Side-chain swaps in a nanobody modelled against a Clostridium ATP cone protein

The starting design was a nanobody (VHH) set against a largely helical surface of an ATP cone domain-containing protein from Clostridium, of which the target sequence may be a single domain. All structures were computed, so every effect on binding is a prediction rather than a measurement.

Target sequence: MKVKKRDSRLQEFNLDKIKRTICNASDDIREPMTEGDLNFISDDIEEKVMKRFKDLVLSTELRKIIIETLNELGFRSVSESYENAGKLEEVNE

Starting nanobody: QVQLVESGGGSVQAGGSLRLSCAASGSIFSIKMMGWYRQAPGKQRELVAAIKSSGGTWYADFVKGRFTISRDNAKNTVYLQMNSLKPEDTAVYYCKAVVNLEDGYDLPLAYWGQGTQVTVSS

In silico complex, binder last:
């Protein structure tokens, strides 16, 4: 599975990178997540990605899945933190 | 509003079994997920098991097939069957539910129970 960035670069789909990004968003609002939470969230994200896409997911679609998963699993504050950080990255991309 | 009520905790000897229940009540349109967390004294709270509305389950590695999560959709109740209990399983067990309220919101909210004590003696 590859991730296609907005600038058309291809990156390997990497759950550890996704976990670190979620962890950073959680830390930014001082709402720490357990290791179990991160593993549960990342497993659910991977399941959605593998069901909806074959070989390629757009970074914009991956971002939507991350937000969706965080909301569905009750991490709404972390989801908002992640979303706000992504708006900053959009400007810098 | 949503309330979660845990039951089924108590004291057992190592190797014994307990069944925890958590009933959700209130203005519930749908439940997205229910799960069990535990917290031992001096330790961080940790996720034990979860069940999604789809029926998909997730277990922490330390469970090693000893616990089974299940749900009764008609009662909005989740269960944790705990077998082969070890002293290391001693903790307060908390129920979590992620719920869409009946007022039609698309943003699920997390609710927590008060916790039920599980004590496993050697």

Residues are numbered sequentially along each chain, not by an antibody scheme. The nanobody gathered Met33 of CDR1, framework Leu47, and Ala50 and Trp58 of CDR2 around the target's Phe40. Nearby, its Lys52 formed salt bridges with target Asp44 and Glu47, and its Tyr37 hydrogen-bonded to target Asp37. CDR3 met the end of a target helix, where binder Lys96 hydrogen-bonded to the backbone of Leu73 and binder Val98 rested on Leu73 and Gly74. Each candidate carried one swap in the nanobody and was compared with the reference, the best design up to that point.

1. Leu107Trp, in CDR3, was predicted to impair binding. The leucine had only grazed the target's Arg76, and with tryptophan the nanobody could not be placed reliably. An indole can stack against arginine, but its bulk may have been hard to accommodate here.

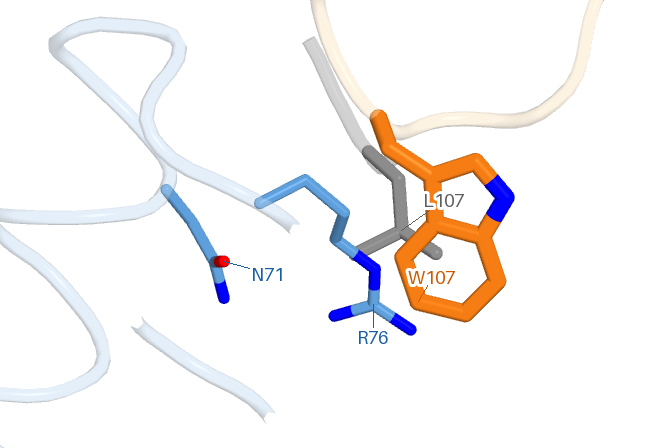
Leu107Trp beside target Asn71 and Arg76, with the old side chain in gray, the new one in orange and target residues in blue. Each close-up shows one of several predicted models, with close polar atoms joined by dashes; a bond that most other predictions lack is treated as absent in the text.

2. With Ala50Ile, in CDR2, computed binding went down. The alanine's methyl group had lain against target Phe40, whereas the candidate had no convincing bound arrangement. A larger, branched side chain probably crowded a ring that other binder residues already surrounded.

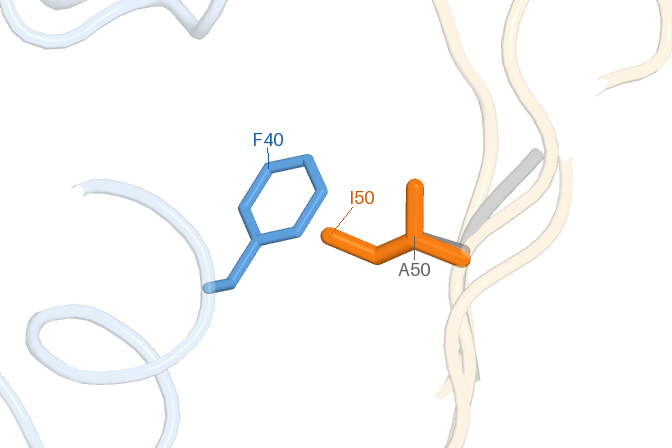
Ala50Ile beside target Phe40.

3. Val98Glu, in CDR3, was predicted to be deleterious. Valine had covered target Leu73 and Gly74, and no dependable complex emerged with glutamate. That patch offered no positive side chain, so burying a carboxylate there would plausibly have been costly.

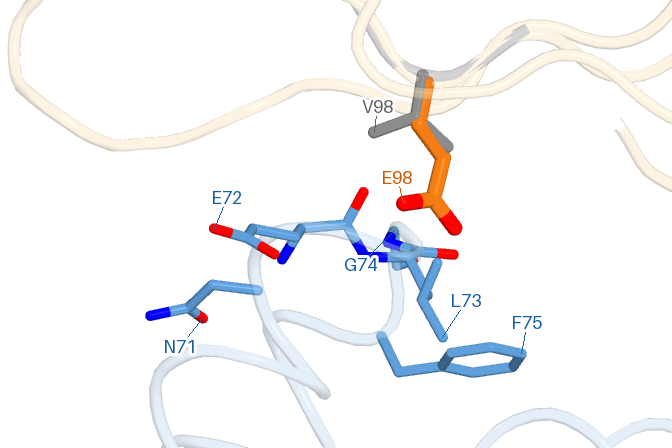
Val98Glu, laid onto the earlier design's pose, with target Asn71 to Phe75.

4. The CDR1 swap Lys32Gly lowered computed binding. Lysine had been in marginal contact with target Glu72, and the candidate's placement was uncertain. Glycine may have cost a loose attraction to this acidic surface, made the loop more flexible, or both.

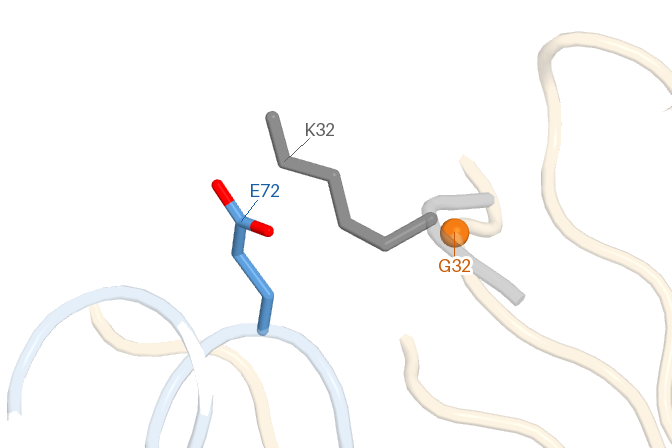
Lys32Gly near target Glu72.

5. Trp58Asn, in CDR2, was predicted to weaken binding. Tryptophan had spread across target Gly36, Asn39 and Phe40 and hydrogen-bonded to Asp43; the candidate found no clear position. Asparagine can also form hydrogen bonds, so the broad aromatic face was probably the more important loss.

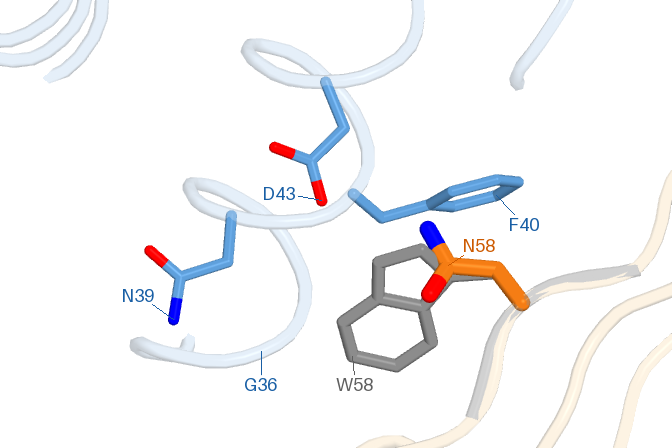
Trp58Asn, laid onto the earlier design's pose, with target Gly36, Asn39, Phe40 and Asp43.

6. Computed binding fell with Val98Gln. The valine's contact with target Leu73 and Gly74 gave way to a poorly defined complex. Since glutamine resembles glutamate but is neutral, charge alone seemed unlikely to explain the earlier result at this position.

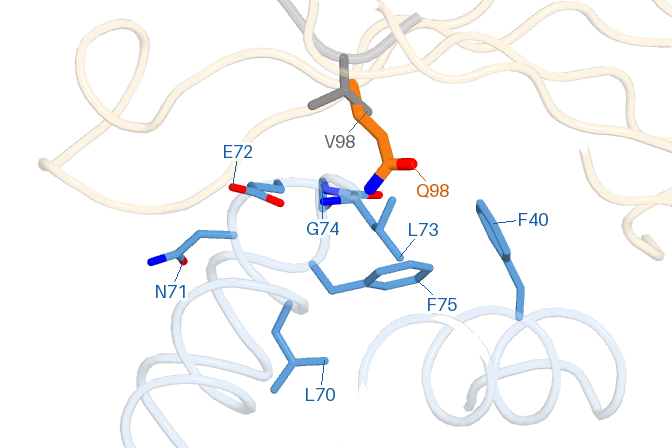
Val98Gln, superimposed on the earlier design's pose, with target Phe40 and Leu70 to Phe75.

7. Ala110Ser, in CDR3, was predicted to impair binding. Alanine had just reached target Gly74, and the serine candidate could not be positioned with confidence. A hydroxyl may have been unwelcome there, but so slight a contact explained little.

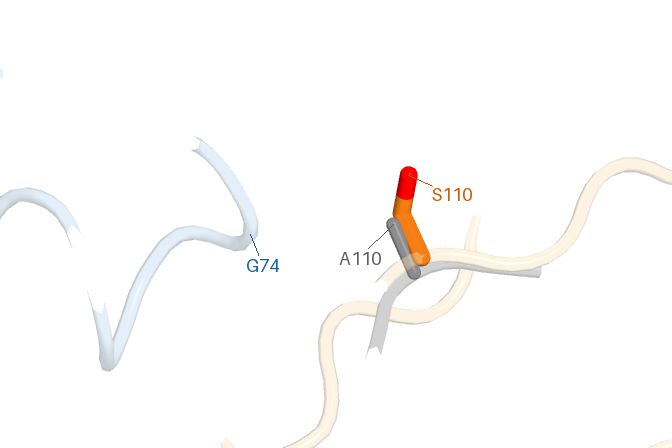
Ala110Ser, laid onto the earlier design's pose, near target Gly74.

8. Met33Tyr, in CDR1, sent computed binding down. Methionine had spanned target Phe40 and Leu73, and no trustworthy arrangement was found with tyrosine. A flexible, nonpolar chain presumably fitted between these hydrophobic residues better than a rigid ring with a polar tip.

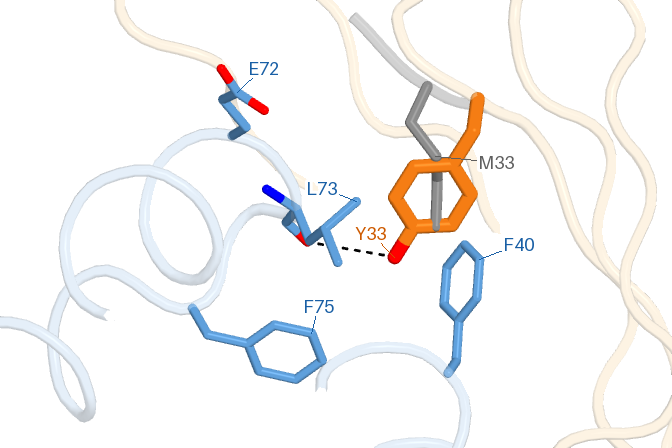
Met33Tyr with target Phe40, Glu72, Leu73 and Phe75.

9. Val98Phe was predicted to be deleterious. Phenylalanine retained the nonpolar character that valine had presented to target Leu73 and Gly74, yet the binding mode became uncertain. Hydrophobicity was apparently not enough, and the ring may have needed more room than the site allowed.

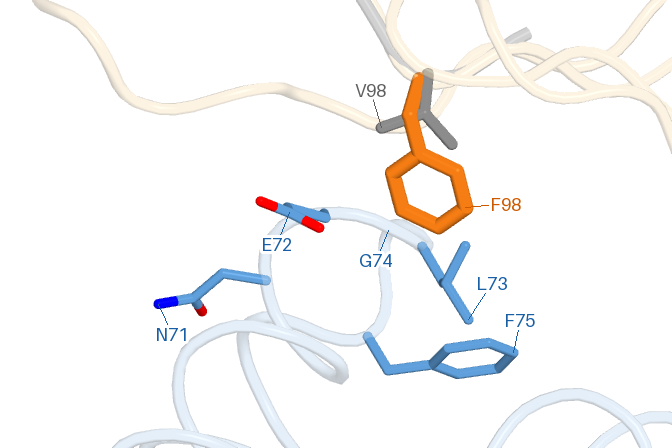
Val98Phe, superimposed on the earlier design's pose, with target Asn71 to Phe75.

10. With Val98Gly, computed binding dropped. The swap removed the side chain that had met target Leu73 and Gly74, and left no reliable complex. Glycine probably opened a gap and loosened CDR3, suggesting that the position had to be filled.

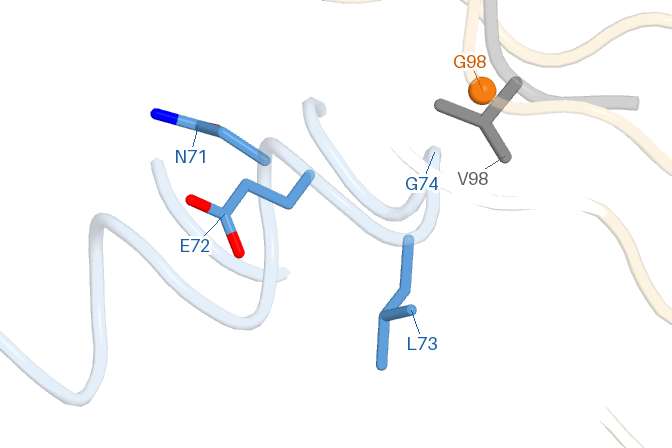
Val98Gly beside target Asn71 to Gly74.

11. Val98Met was predicted to impair binding. No credible fit replaced that of valine against target Leu73 and Gly74. Methionine is nonpolar and adaptable, but also longer and unbranched, which pointed to a need for a compact shape.

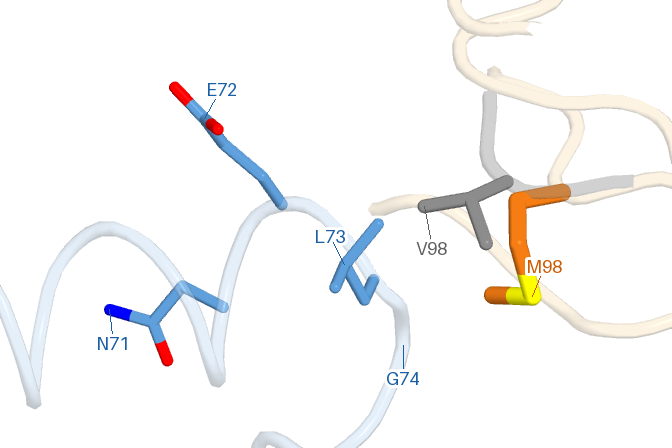
Val98Met with target Asn71 to Gly74.

12. Val98Ile reduced computed binding, and the starting design remained the reference. Isoleucine kept valine's branching and added just one carbon, yet the candidate had no well-defined position on the target. The fit against target Leu73 and Gly74 appeared to leave very little slack.

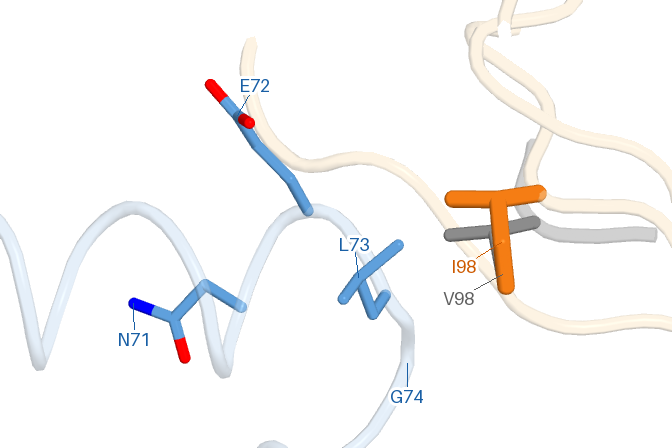
Val98Ile next to target Asn71 to Gly74.

13. Trp58Phe was predicted to improve binding, and this candidate became the reference. Phenylalanine still lay against target Asn39 and Phe40, lost the contact with Gly36, and packed against Asp43 in place of the hydrogen bond. Elsewhere, binder Gln44 came to rest on target Thr34, while binder Tyr37 lost its packing against target Asp37. The smaller ring may have let the nanobody settle differently while preserving an aromatic face, and the indole's hydrogen bond appeared dispensable.

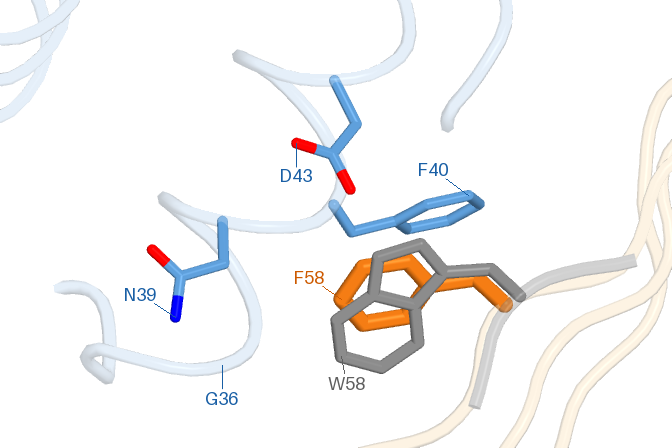
Trp58Phe with target Gly36, Asn39, Phe40 and Asp43.

14. Ala110His was predicted to be strongly deleterious. Where alanine had brushed target Gly74, histidine gave no dependable complex. Together with the serine result, this suggested that added size or polarity was poorly tolerated, whether at the interface or within CDR3 itself.

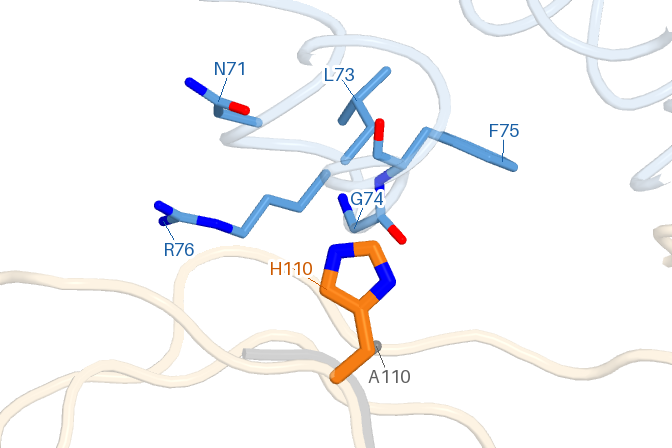
Ala110His, laid onto the earlier design's pose, with target Asn71 and Leu73 to Arg76.

15. Computed binding went down sharply with Val98Leu. Valine had still sat on target Leu73 and Gly74 in the reference, but this candidate could not be placed reliably. Leucine is larger and branches farther from the backbone, so a mismatch of shape was again a likely cause.

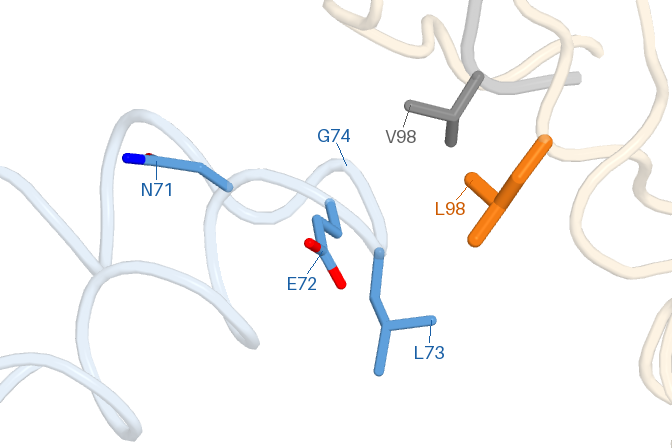
Val98Leu beside target Asn71 to Gly74.

16. Leu109Asp, in CDR3, was predicted to be beneficial. Leucine had made no consistent contact with the target, whereas aspartate formed a salt bridge with target Arg76. The gain plausibly came from adding a complementary charge without giving up an existing contact. The swap joined Trp58Phe in the reference.

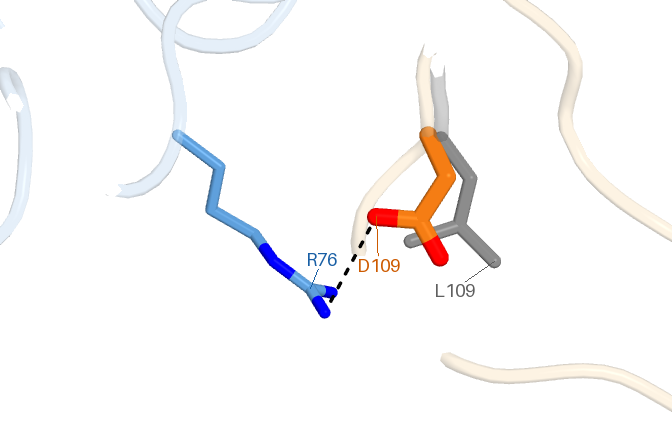
Leu109Asp with target Arg76.

17. Pro108Arg, in CDR3, was predicted to impair binding severely. Proline had lightly touched target Asn71, Glu72 and Arg76, and with arginine the complex was left unresolved. Proline's constrained backbone may have held the loop in shape, and a new positive charge could also have disturbed the pairing of binder Asp109 with target Arg76.

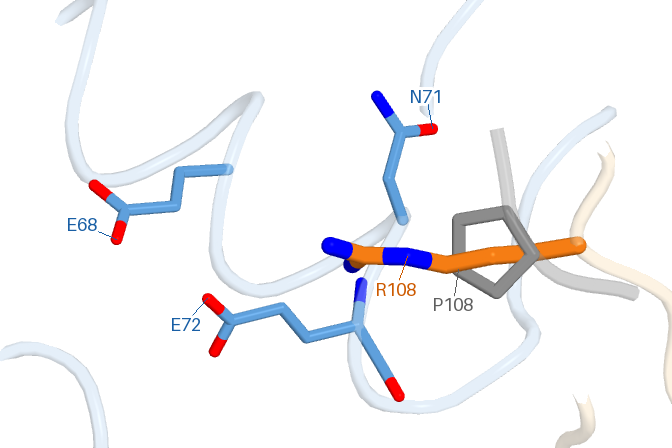
Pro108Arg near target Glu68, Asn71 and Glu72.

18. With Glu102Arg, in CDR3, computed binding went up, and the swap was carried into the reference. Neither side chain made a lasting contact with the target, so the contacts did not explain the gain. The charge reversal may have suited the mostly acidic site from a distance, or altered the loop's conformation.

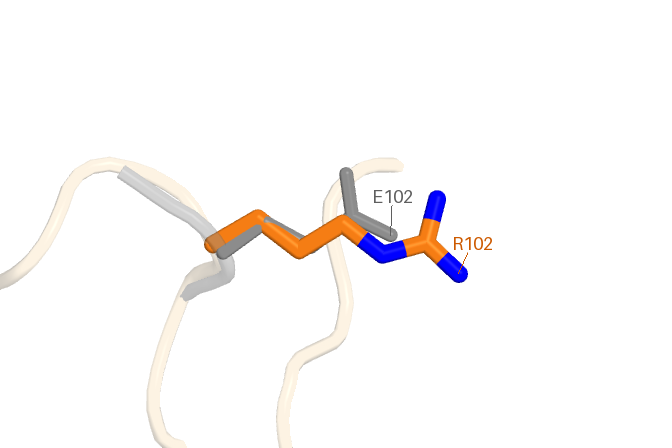
Glu102Arg, with no target residue close enough to be drawn.

19. Phe58Leu caused a large fall in computed binding. The ring had lain across target Asn39, Phe40 and Asp43, and leucine yielded no convincing bound structure. Although hydrophobic, leucine lacks a flat face; taken with the asparagine result, this implied a preference for an aromatic side chain against this helix.

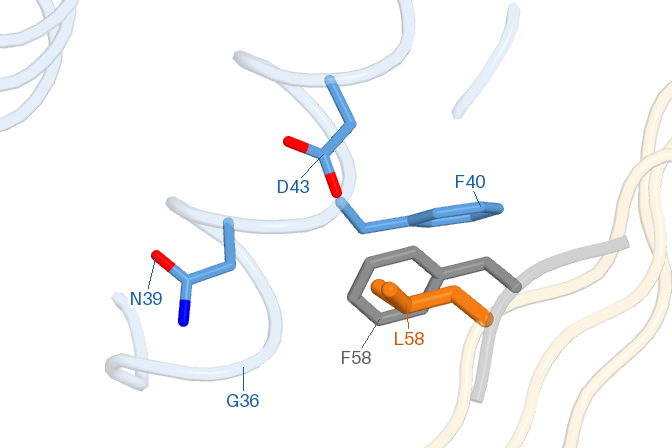
Phe58Leu with target Gly36, Asn39, Phe40 and Asp43.

The best design overall was candidate 18, which combined Trp58Phe, Leu109Asp and Glu102Arg. Its predicted binding was far better than that of the start, although its interface was modelled with only moderate confidence.

Final nanobody: QVQLVESGGGSVQAGGSLRLSCAASGSIFSIKMMGWYRQAPGKQRELVAAIKSSGGTFYADFVKGRFTISRDNAKNTVYLQMNSLKPEDTAVYYCKAVVNLRDGYDLPDAYWGQGTQVTVSS

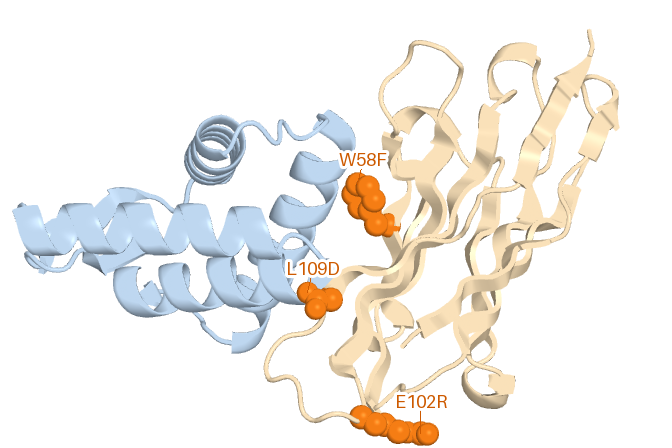
The final complex, with the target in pale blue, the binder in pale orange and the side chains that differ from the start as orange spheres.

Taken together, the predictions favored a binder that fitted closely around the target's Phe40 and Leu73. On the nanobody, this meant a flexible, nonpolar Met33 reaching both, a small Ala50 with Leu47 beside the target's ring, and an aromatic residue at position 58, where phenylalanine did best of those tried. Against target Leu73 and Gly74, the compact binder Val98 was preferred to every replacement tested, whether smaller, larger, polar or charged.

Around that core, the models favored complementary polar groups. Binder Lys52 paired with target Asp44 and Glu47, binder Lys32 lay against target Glu72, and binder Asp109 paired with target Arg76, on which binder Leu107 also rested. Hydrogen bonds from binder Tyr37 to target Asp37 and from binder Lys96 to the backbone of target Leu73 persisted, although these binder positions, like 47 and 52, were never varied. Arginine was preferred to glutamate at binder position 102 without any steady contact. The predictions argued against adding bulk at binder positions 33, 50, 98 and 107, placing a larger or polar residue at 110, losing the ring at 58, or giving up Lys32 for glycine or Pro108 for arginine.